# Reshaping a minibinder against an HxlR-family regulator

The target is a transcriptional regulator of the HxlR family from Pseudomonadota. Its binding site combines a helical patch with two strands and a proline-rich loop.

Target sequence: MDTITPRSRHKRLDCSPGCAVEATLGFINGKWKGVVLFHLFEGVLRFNEIRRRLPNVTQRMLTNQLRELEADGLISRKIYPEVPPKVEYSLTARGRSLEPVIMALKAWGDANVDLAPGRVAPAEAEA

Starting binder, 63 residues: SSKKKKIIMLLRMLAKQYQKVKKRKAERKEEEGDDDDDDADDDDYLFEIQIVMQELLKKLINQ

The predicted pose of the binder on its target:
């Protein structure tokens, strides 16, 4: 009996053993989505605060990624319609439930990938 | 007053803020040699204004 409940059906691919893995990857695929979620585990961030944590991303690229994360129900956007205006991003409960997954990806990357360029702070690079 | 009237007032205030920042950017360029960090902050702020205005416009149209 298959205990995995398929959740993603908005893009139907060949369903084989491991469909749940494929479906999960569809939510966090690409260069930016996982890293955006990672930084939002720290708390609420404005657009420019997210962009500063991702220095190679353009405004348009980040906007598109944030819209997709929002459409998938992983983040919330809060708009403060005032002067000066403010837009904040935070995790939904569904987005927070991905924390063990994102942290497992990070742990595997830390252990198995050479991350020397630009990721390791000089003072804390012990090993 | 009504929700629509509040939305319209906010849109007008945001448009004024948008033009004010745009004008400040233009004046900074004419004086030459000015700080690229100020331009990047202004660019992100203009983008934030656009996001808010677009969402308010959607609410107004979808009424």
């Amino acid at each position: 009996m298959d205990t995995i409940t398929p959740r993603s059906r908005h893009k139907r691919l060949d369903c084989s053993p491991g469909c749940a893995v494929e479906a999960t990857l569809g939510f966090i695929n690409g260069k930016w989505k996982g890293v955006v979620l990672f930084h939002l585990f720290e708390g609420v961030l404005r657009f420019n605060e997210i962009r500063r944590r991702l220095p190679n991303v353009t405004q348009r690229m980040l906007t598109n990624q944030l819209r997709e994360l929002e459409a998938d129900g992983l983040i919330s956007r809060k708009i403060y319609p005032e002067v000066p205006p403010k837009v904040e991003y935070s995790l939904t409960a569904r987005g927070r439930s991905l924390e063990p997954v994102i942290m497992a990806l990070k742990a595997w990357g830390d252990a198995n990938v050479d991350l020397a360029p630009g990721r390791v702070a000089p003072a804390e690079a012990e090993a | 007053s009504s929700k629509k009237k509040k939305i319209i007032m906010l849109l007008r205030m945001l448009a004024k803020q948008y033009q004010k920042v745009k004008k400040r950017k233009a004046e900074r360029k004419e004086e030459e040699g000015d700080d690229d960090d100020d331009d990047a902050d202004d660019d992100d702020y203009l983008f934030e204004i656009q996001i808010v205005m677009q969402e308010l416009l959607k609410k107004l149209i979808n009424q």

All structures and outcomes here are model-based predictions, untested by experiment. Swaps and unlabelled residues belong to the binder, and target residues are identified as such.

## Helix 2 around positions 47 and 48

Trial 1 combined D41E, F47M and I49L, which reduced predicted binding relative to the current lead, the starting design. F47 had rested against target F47, Q59 and T63, I49 lay against target P85, and D41 grazed target R52. The variant could not be placed reliably, leaving the cause unresolved.

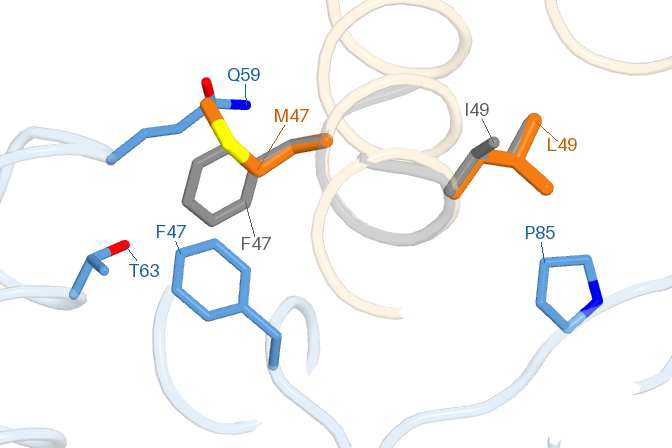
F47M and I49L overlaid on the earlier pose near target F47, Q59, T63 and P85, with old side chains gray, new ones orange and target residues blue. Only one of the repeated predictions is pictured each time, with dashes for its possible hydrogen bonds; the text counts only contacts that most of the models share.

In simulations, trial 2, D41E with F47L, was predicted to bind less favorably than the current lead. Its position was also uncertain. Leucine may have covered the target's helical patch less well than phenylalanine, but D41E could have contributed.

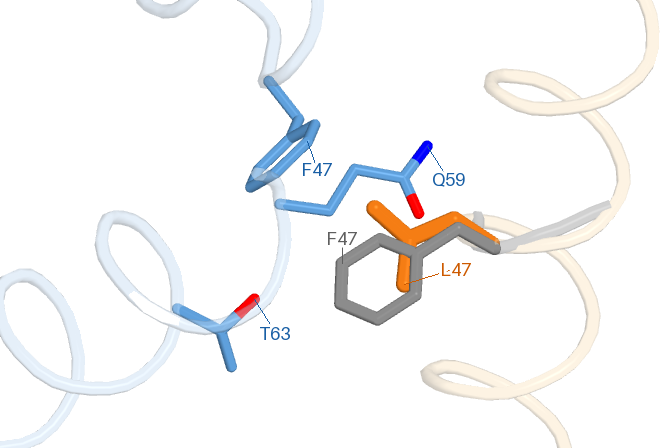
F47L overlaid on the earlier pose near target F47, Q59 and T63.

With L10V, F47R and E48R in place, trial 3 was predicted to underperform the current lead. No dependable pose emerged. L10 had touched target P81, and E48 had formed a salt bridge with target R46, which arginine would probably repel.

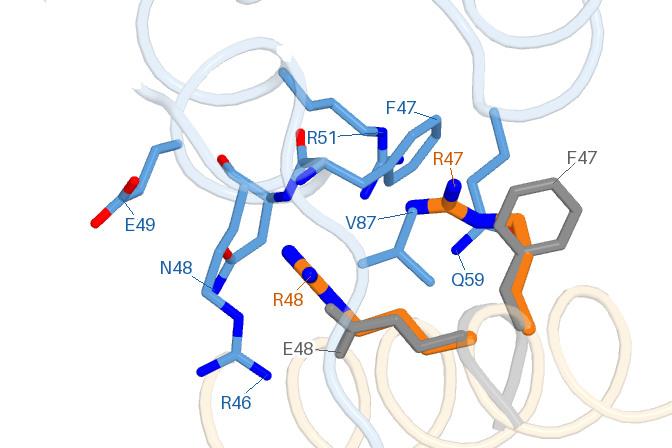
E48R and F47R overlaid on the earlier pose near target R46, F47 and V87.

Trial 4, E48H alone, weakened predicted binding and left the pose uncertain. Besides its salt bridge, E48 had hydrogen-bonded to the backbone of target V87. Histidine, shorter and mostly neutral, probably could not serve both partners.

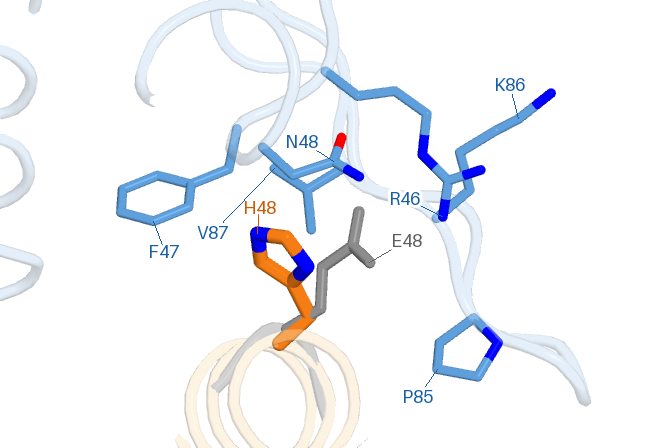
E48H overlaid on the earlier pose near target R46 and V87.

## Helix 1 and the proline-rich loop

In the modelled complex, trial 5, L14N, bound far more favorably and became the current lead. Leucine had simply leaned on target P85. Asparagine kept that contact and added a hydrogen bond to the backbone of target P81, while E48 gained contact with target K86. Even a proline-rich loop offers backbone carbonyls, and engaging one plausibly explains the gain.

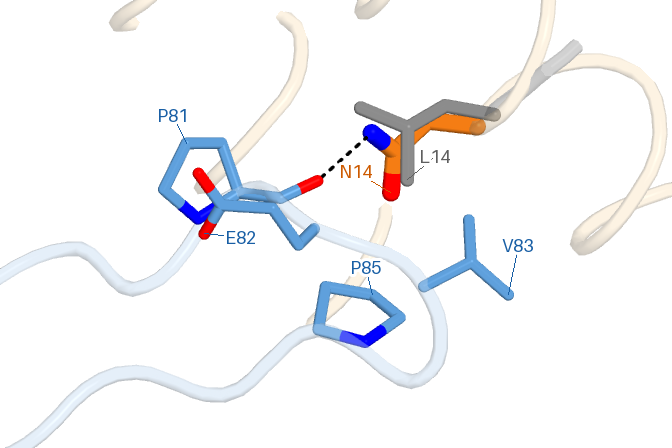
L14N beside target P81, E82, V83 and P85.

Carrying M13I, N14I and I49W, trial 6 fell far behind the current lead in the predictions. Position 13 still only brushed target V83. I14 lay against target P81 and P85 without the hydrogen bond, and W49 covered target P84 and P85. L10 lost target E82, and Y45 lost target P85. Extra nonpolar contact apparently did not repay these losses.

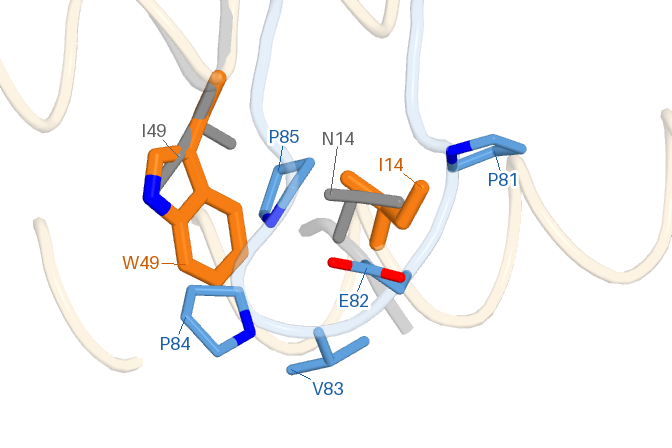
N14I and I49W beside the target loop from P81 to P85.

## Helix 2 along the strands

Trial 7, I51P with E55S, sharply reduced predicted binding, and no reliable pose was found. I51 had sat against target V87, while E55 paired with target R77 and touched target I79. Proline may have distorted the helix, and serine was probably too short to reach either partner.

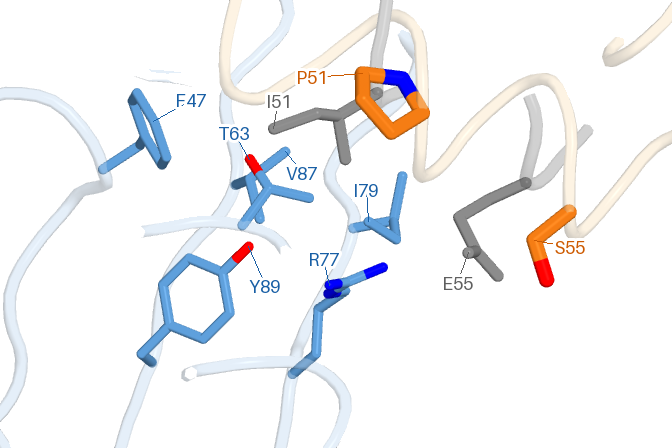
I51P and E55S overlaid on the earlier pose near target R77, I79 and V87.

Trial 8, combining I49L, E55K and L56D, was computed to bind far less favorably than the current lead. It lacked a convincing pose. I49 had only skimmed target P85, so the likelier problems were a positive charge facing target R77 and an acid where L56 had met nonpolar target P81.

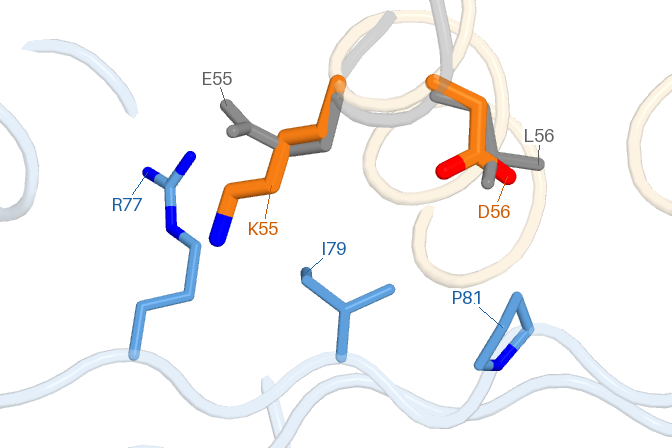
E55K and L56D overlaid on the earlier pose near target R77, I79 and P81.

With M13Q, D34L and I51T, trial 9 was predicted to outperform the current lead, and all three swaps were carried forward. Position 13 still grazed target V83, loop position 34 still had no lasting target contact, and T51 preserved the contact with target V87. D44 newly touched target F47, but these contacts do not clearly explain the improvement.

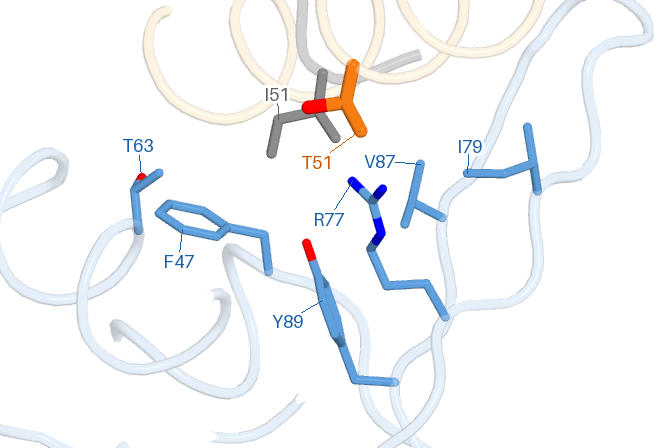
I51T near target R77, I79 and V87.

## The loop and the helical patch

Trial 10, with L10M, Q13W and D43N, greatly weakened predicted binding and could not be positioned with confidence. L10 had lain against target P81 and E82, and D43 had made a backbone hydrogen bond to target Q59. Bulky tryptophan may have crowded the loop near target V83, though no swap was isolated.

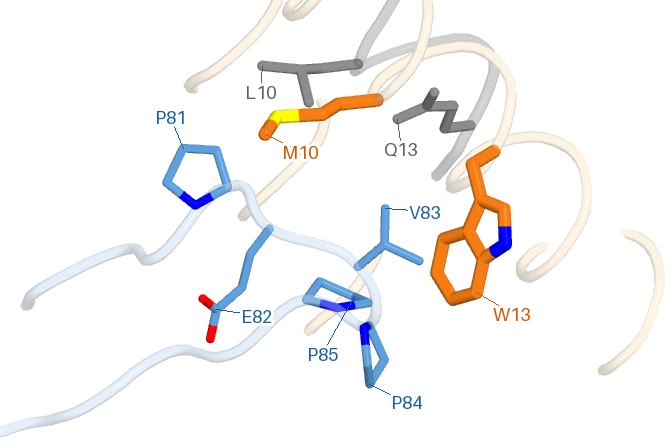
L10M and Q13W near target P81, E82 and V83.

In trial 11, the variant with F47L alone was predicted to bind far less favorably than the current lead. No trustworthy pose remained. This isolated a swap from trial 2 and suggested that leucine fitted poorly against target F47, Q59 and T63.

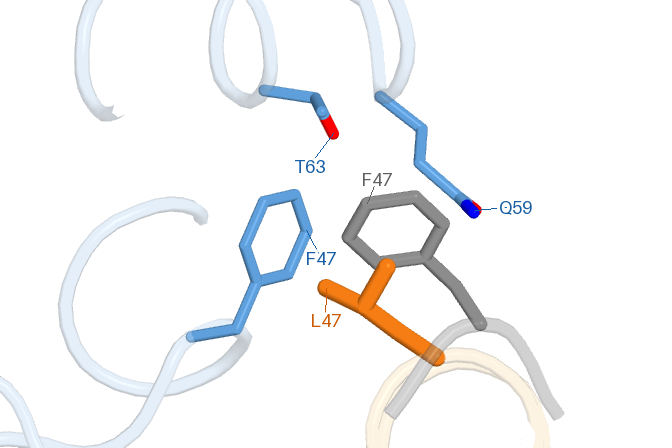
F47L near target F47, Q59 and T63.

With only N14I, trial 12 underperformed the current lead in the predictions. Isoleucine still touched target P85 but lost the hydrogen bond to target P81. Y45 also left target P85. Closer contact between Q13 and target V83, and relief of a like-charge approach between K58 and target R77, did not compensate. Both leucine and isoleucine thus trailed asparagine, pointing to the hydrogen bond.

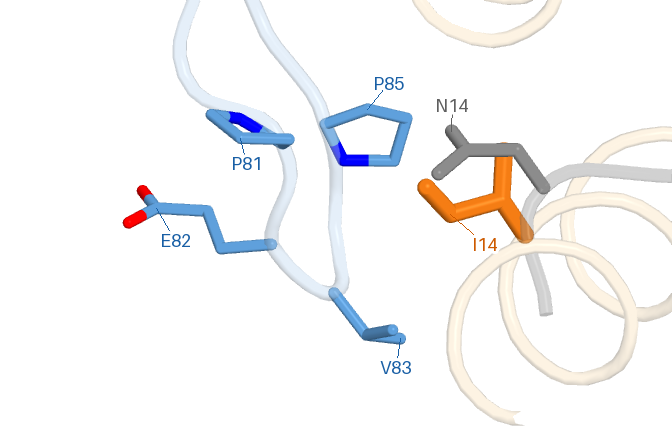
N14I beside target P81, E82, V83 and P85.

## The edges of the interface

Trial 13, D42A with E55Y, improved predicted binding and became the current lead. Position 42 had no persistent target contact before or after. Y55 gave up the salt bridge with target R77 but stayed against target I79, whose nonpolar surface may suit a ring. K58 no longer approached target R77, and D44 lost some packing against target R51. Neither swap could take sole credit.

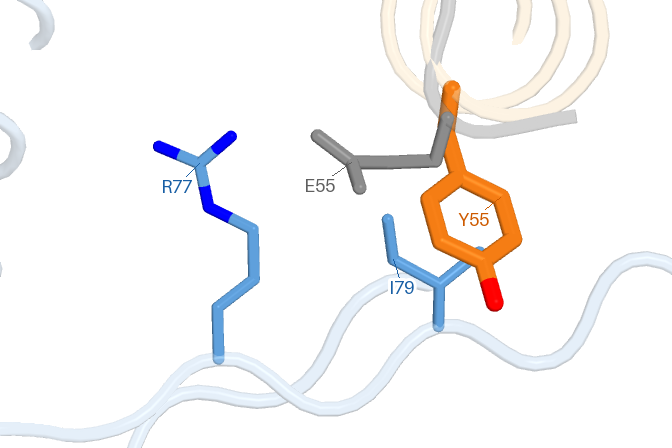
E55Y beside target R77 and I79.

In simulations, trial 14, combining A40F, F47I and Y55F, was predicted to bind about as favorably as the current lead, which was retained. Position 40 lost its glancing contact with target R51. I47 kept target F47 and Q59 but lost target T63, and F55 stayed on target I79. D44 gained packing against target R51, and T51 against target R77, perhaps offsetting the losses. In this combination, position 47 did not need an aromatic ring.

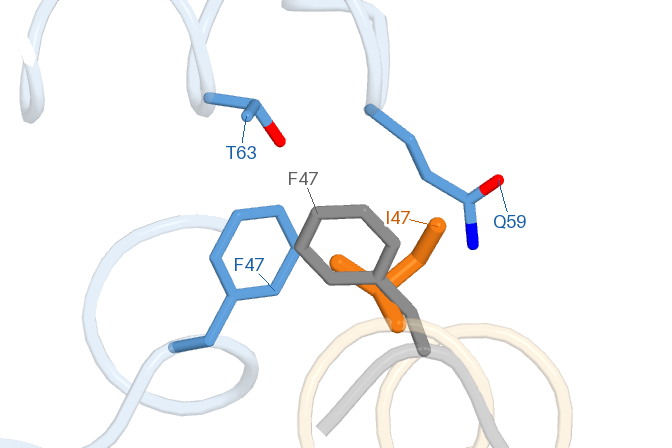
F47I beside target F47, Q59 and T63.

With N14I and D44Y, trial 15 was predicted to fall far short of the current lead. I14 again lacked the hydrogen bond to target P81. Y44 touched target F47, N48, R51 and Q59, but gave up the salt bridge with target R51 and hydrogen-bonded to the backbone of target Q59. D43 lost its bond to that glutamine, and Q17 left target V83. New contacts, including a salt bridge from D41 to target R51, were not enough. Because N14I was already unfavorable alone, the share due to D44Y remained unclear.

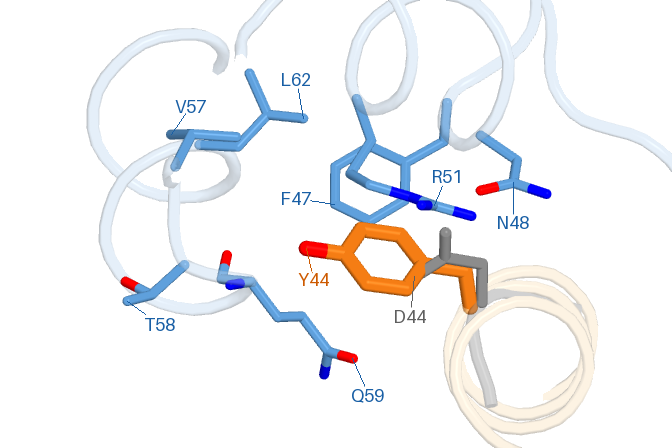
D44Y near target F47, N48, R51 and Q59.

Trial 16, Q17E with A40M, did essentially nothing to predicted binding and was not carried forward. Position 17 stayed against target V83, and position 40 still barely reached target R51. I49 gained contact with target P85 as N14 lost it, perhaps an even exchange.

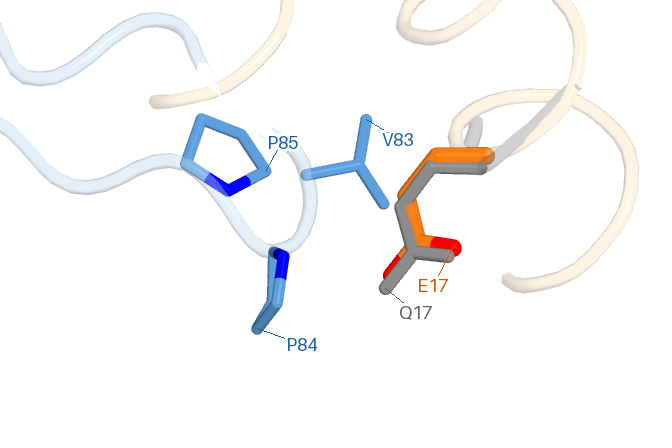
Q17E beside target V83, P84 and P85.

## What this target wants

The best design came from trial 13 and carried M13Q, L14N, D34L, D42A, I51T and E55Y. It had a confidently modelled interface and was predicted to bind far better than the start.

Final sequence: SSKKKKIIMLLRQNAKQYQKVKKRKAERKEEEGLDDDDDADADDYLFEIQTVMQYLLKKLINQ

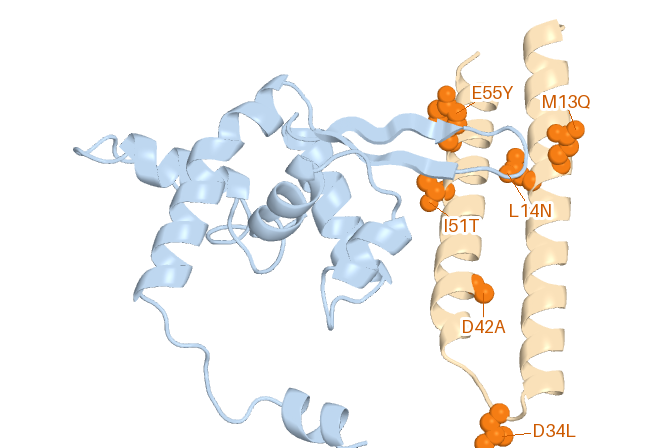
The final complex, with the target pale blue, the binder pale orange and changed side chains as orange spheres.

The predictions favored asparagine at 14 to hydrogen-bond with the target loop, and glutamate at 48 to engage target R46 and V87. At 47 they favored phenylalanine over leucine, although isoleucine was tolerated alongside other swaps. Threonine at 51 and an aromatic ring at 55 suited the strands, on evidence from combined swaps. The best design also kept nonpolar L10, V52 and L56 around target P81, with D41, D43 and D44 facing target R52, Q59 and R51.

The predictions argued against leucine or isoleucine at 14, histidine at 48 and, less directly, proline within helix 2, positive charge facing the target's arginines, and an acid at 56.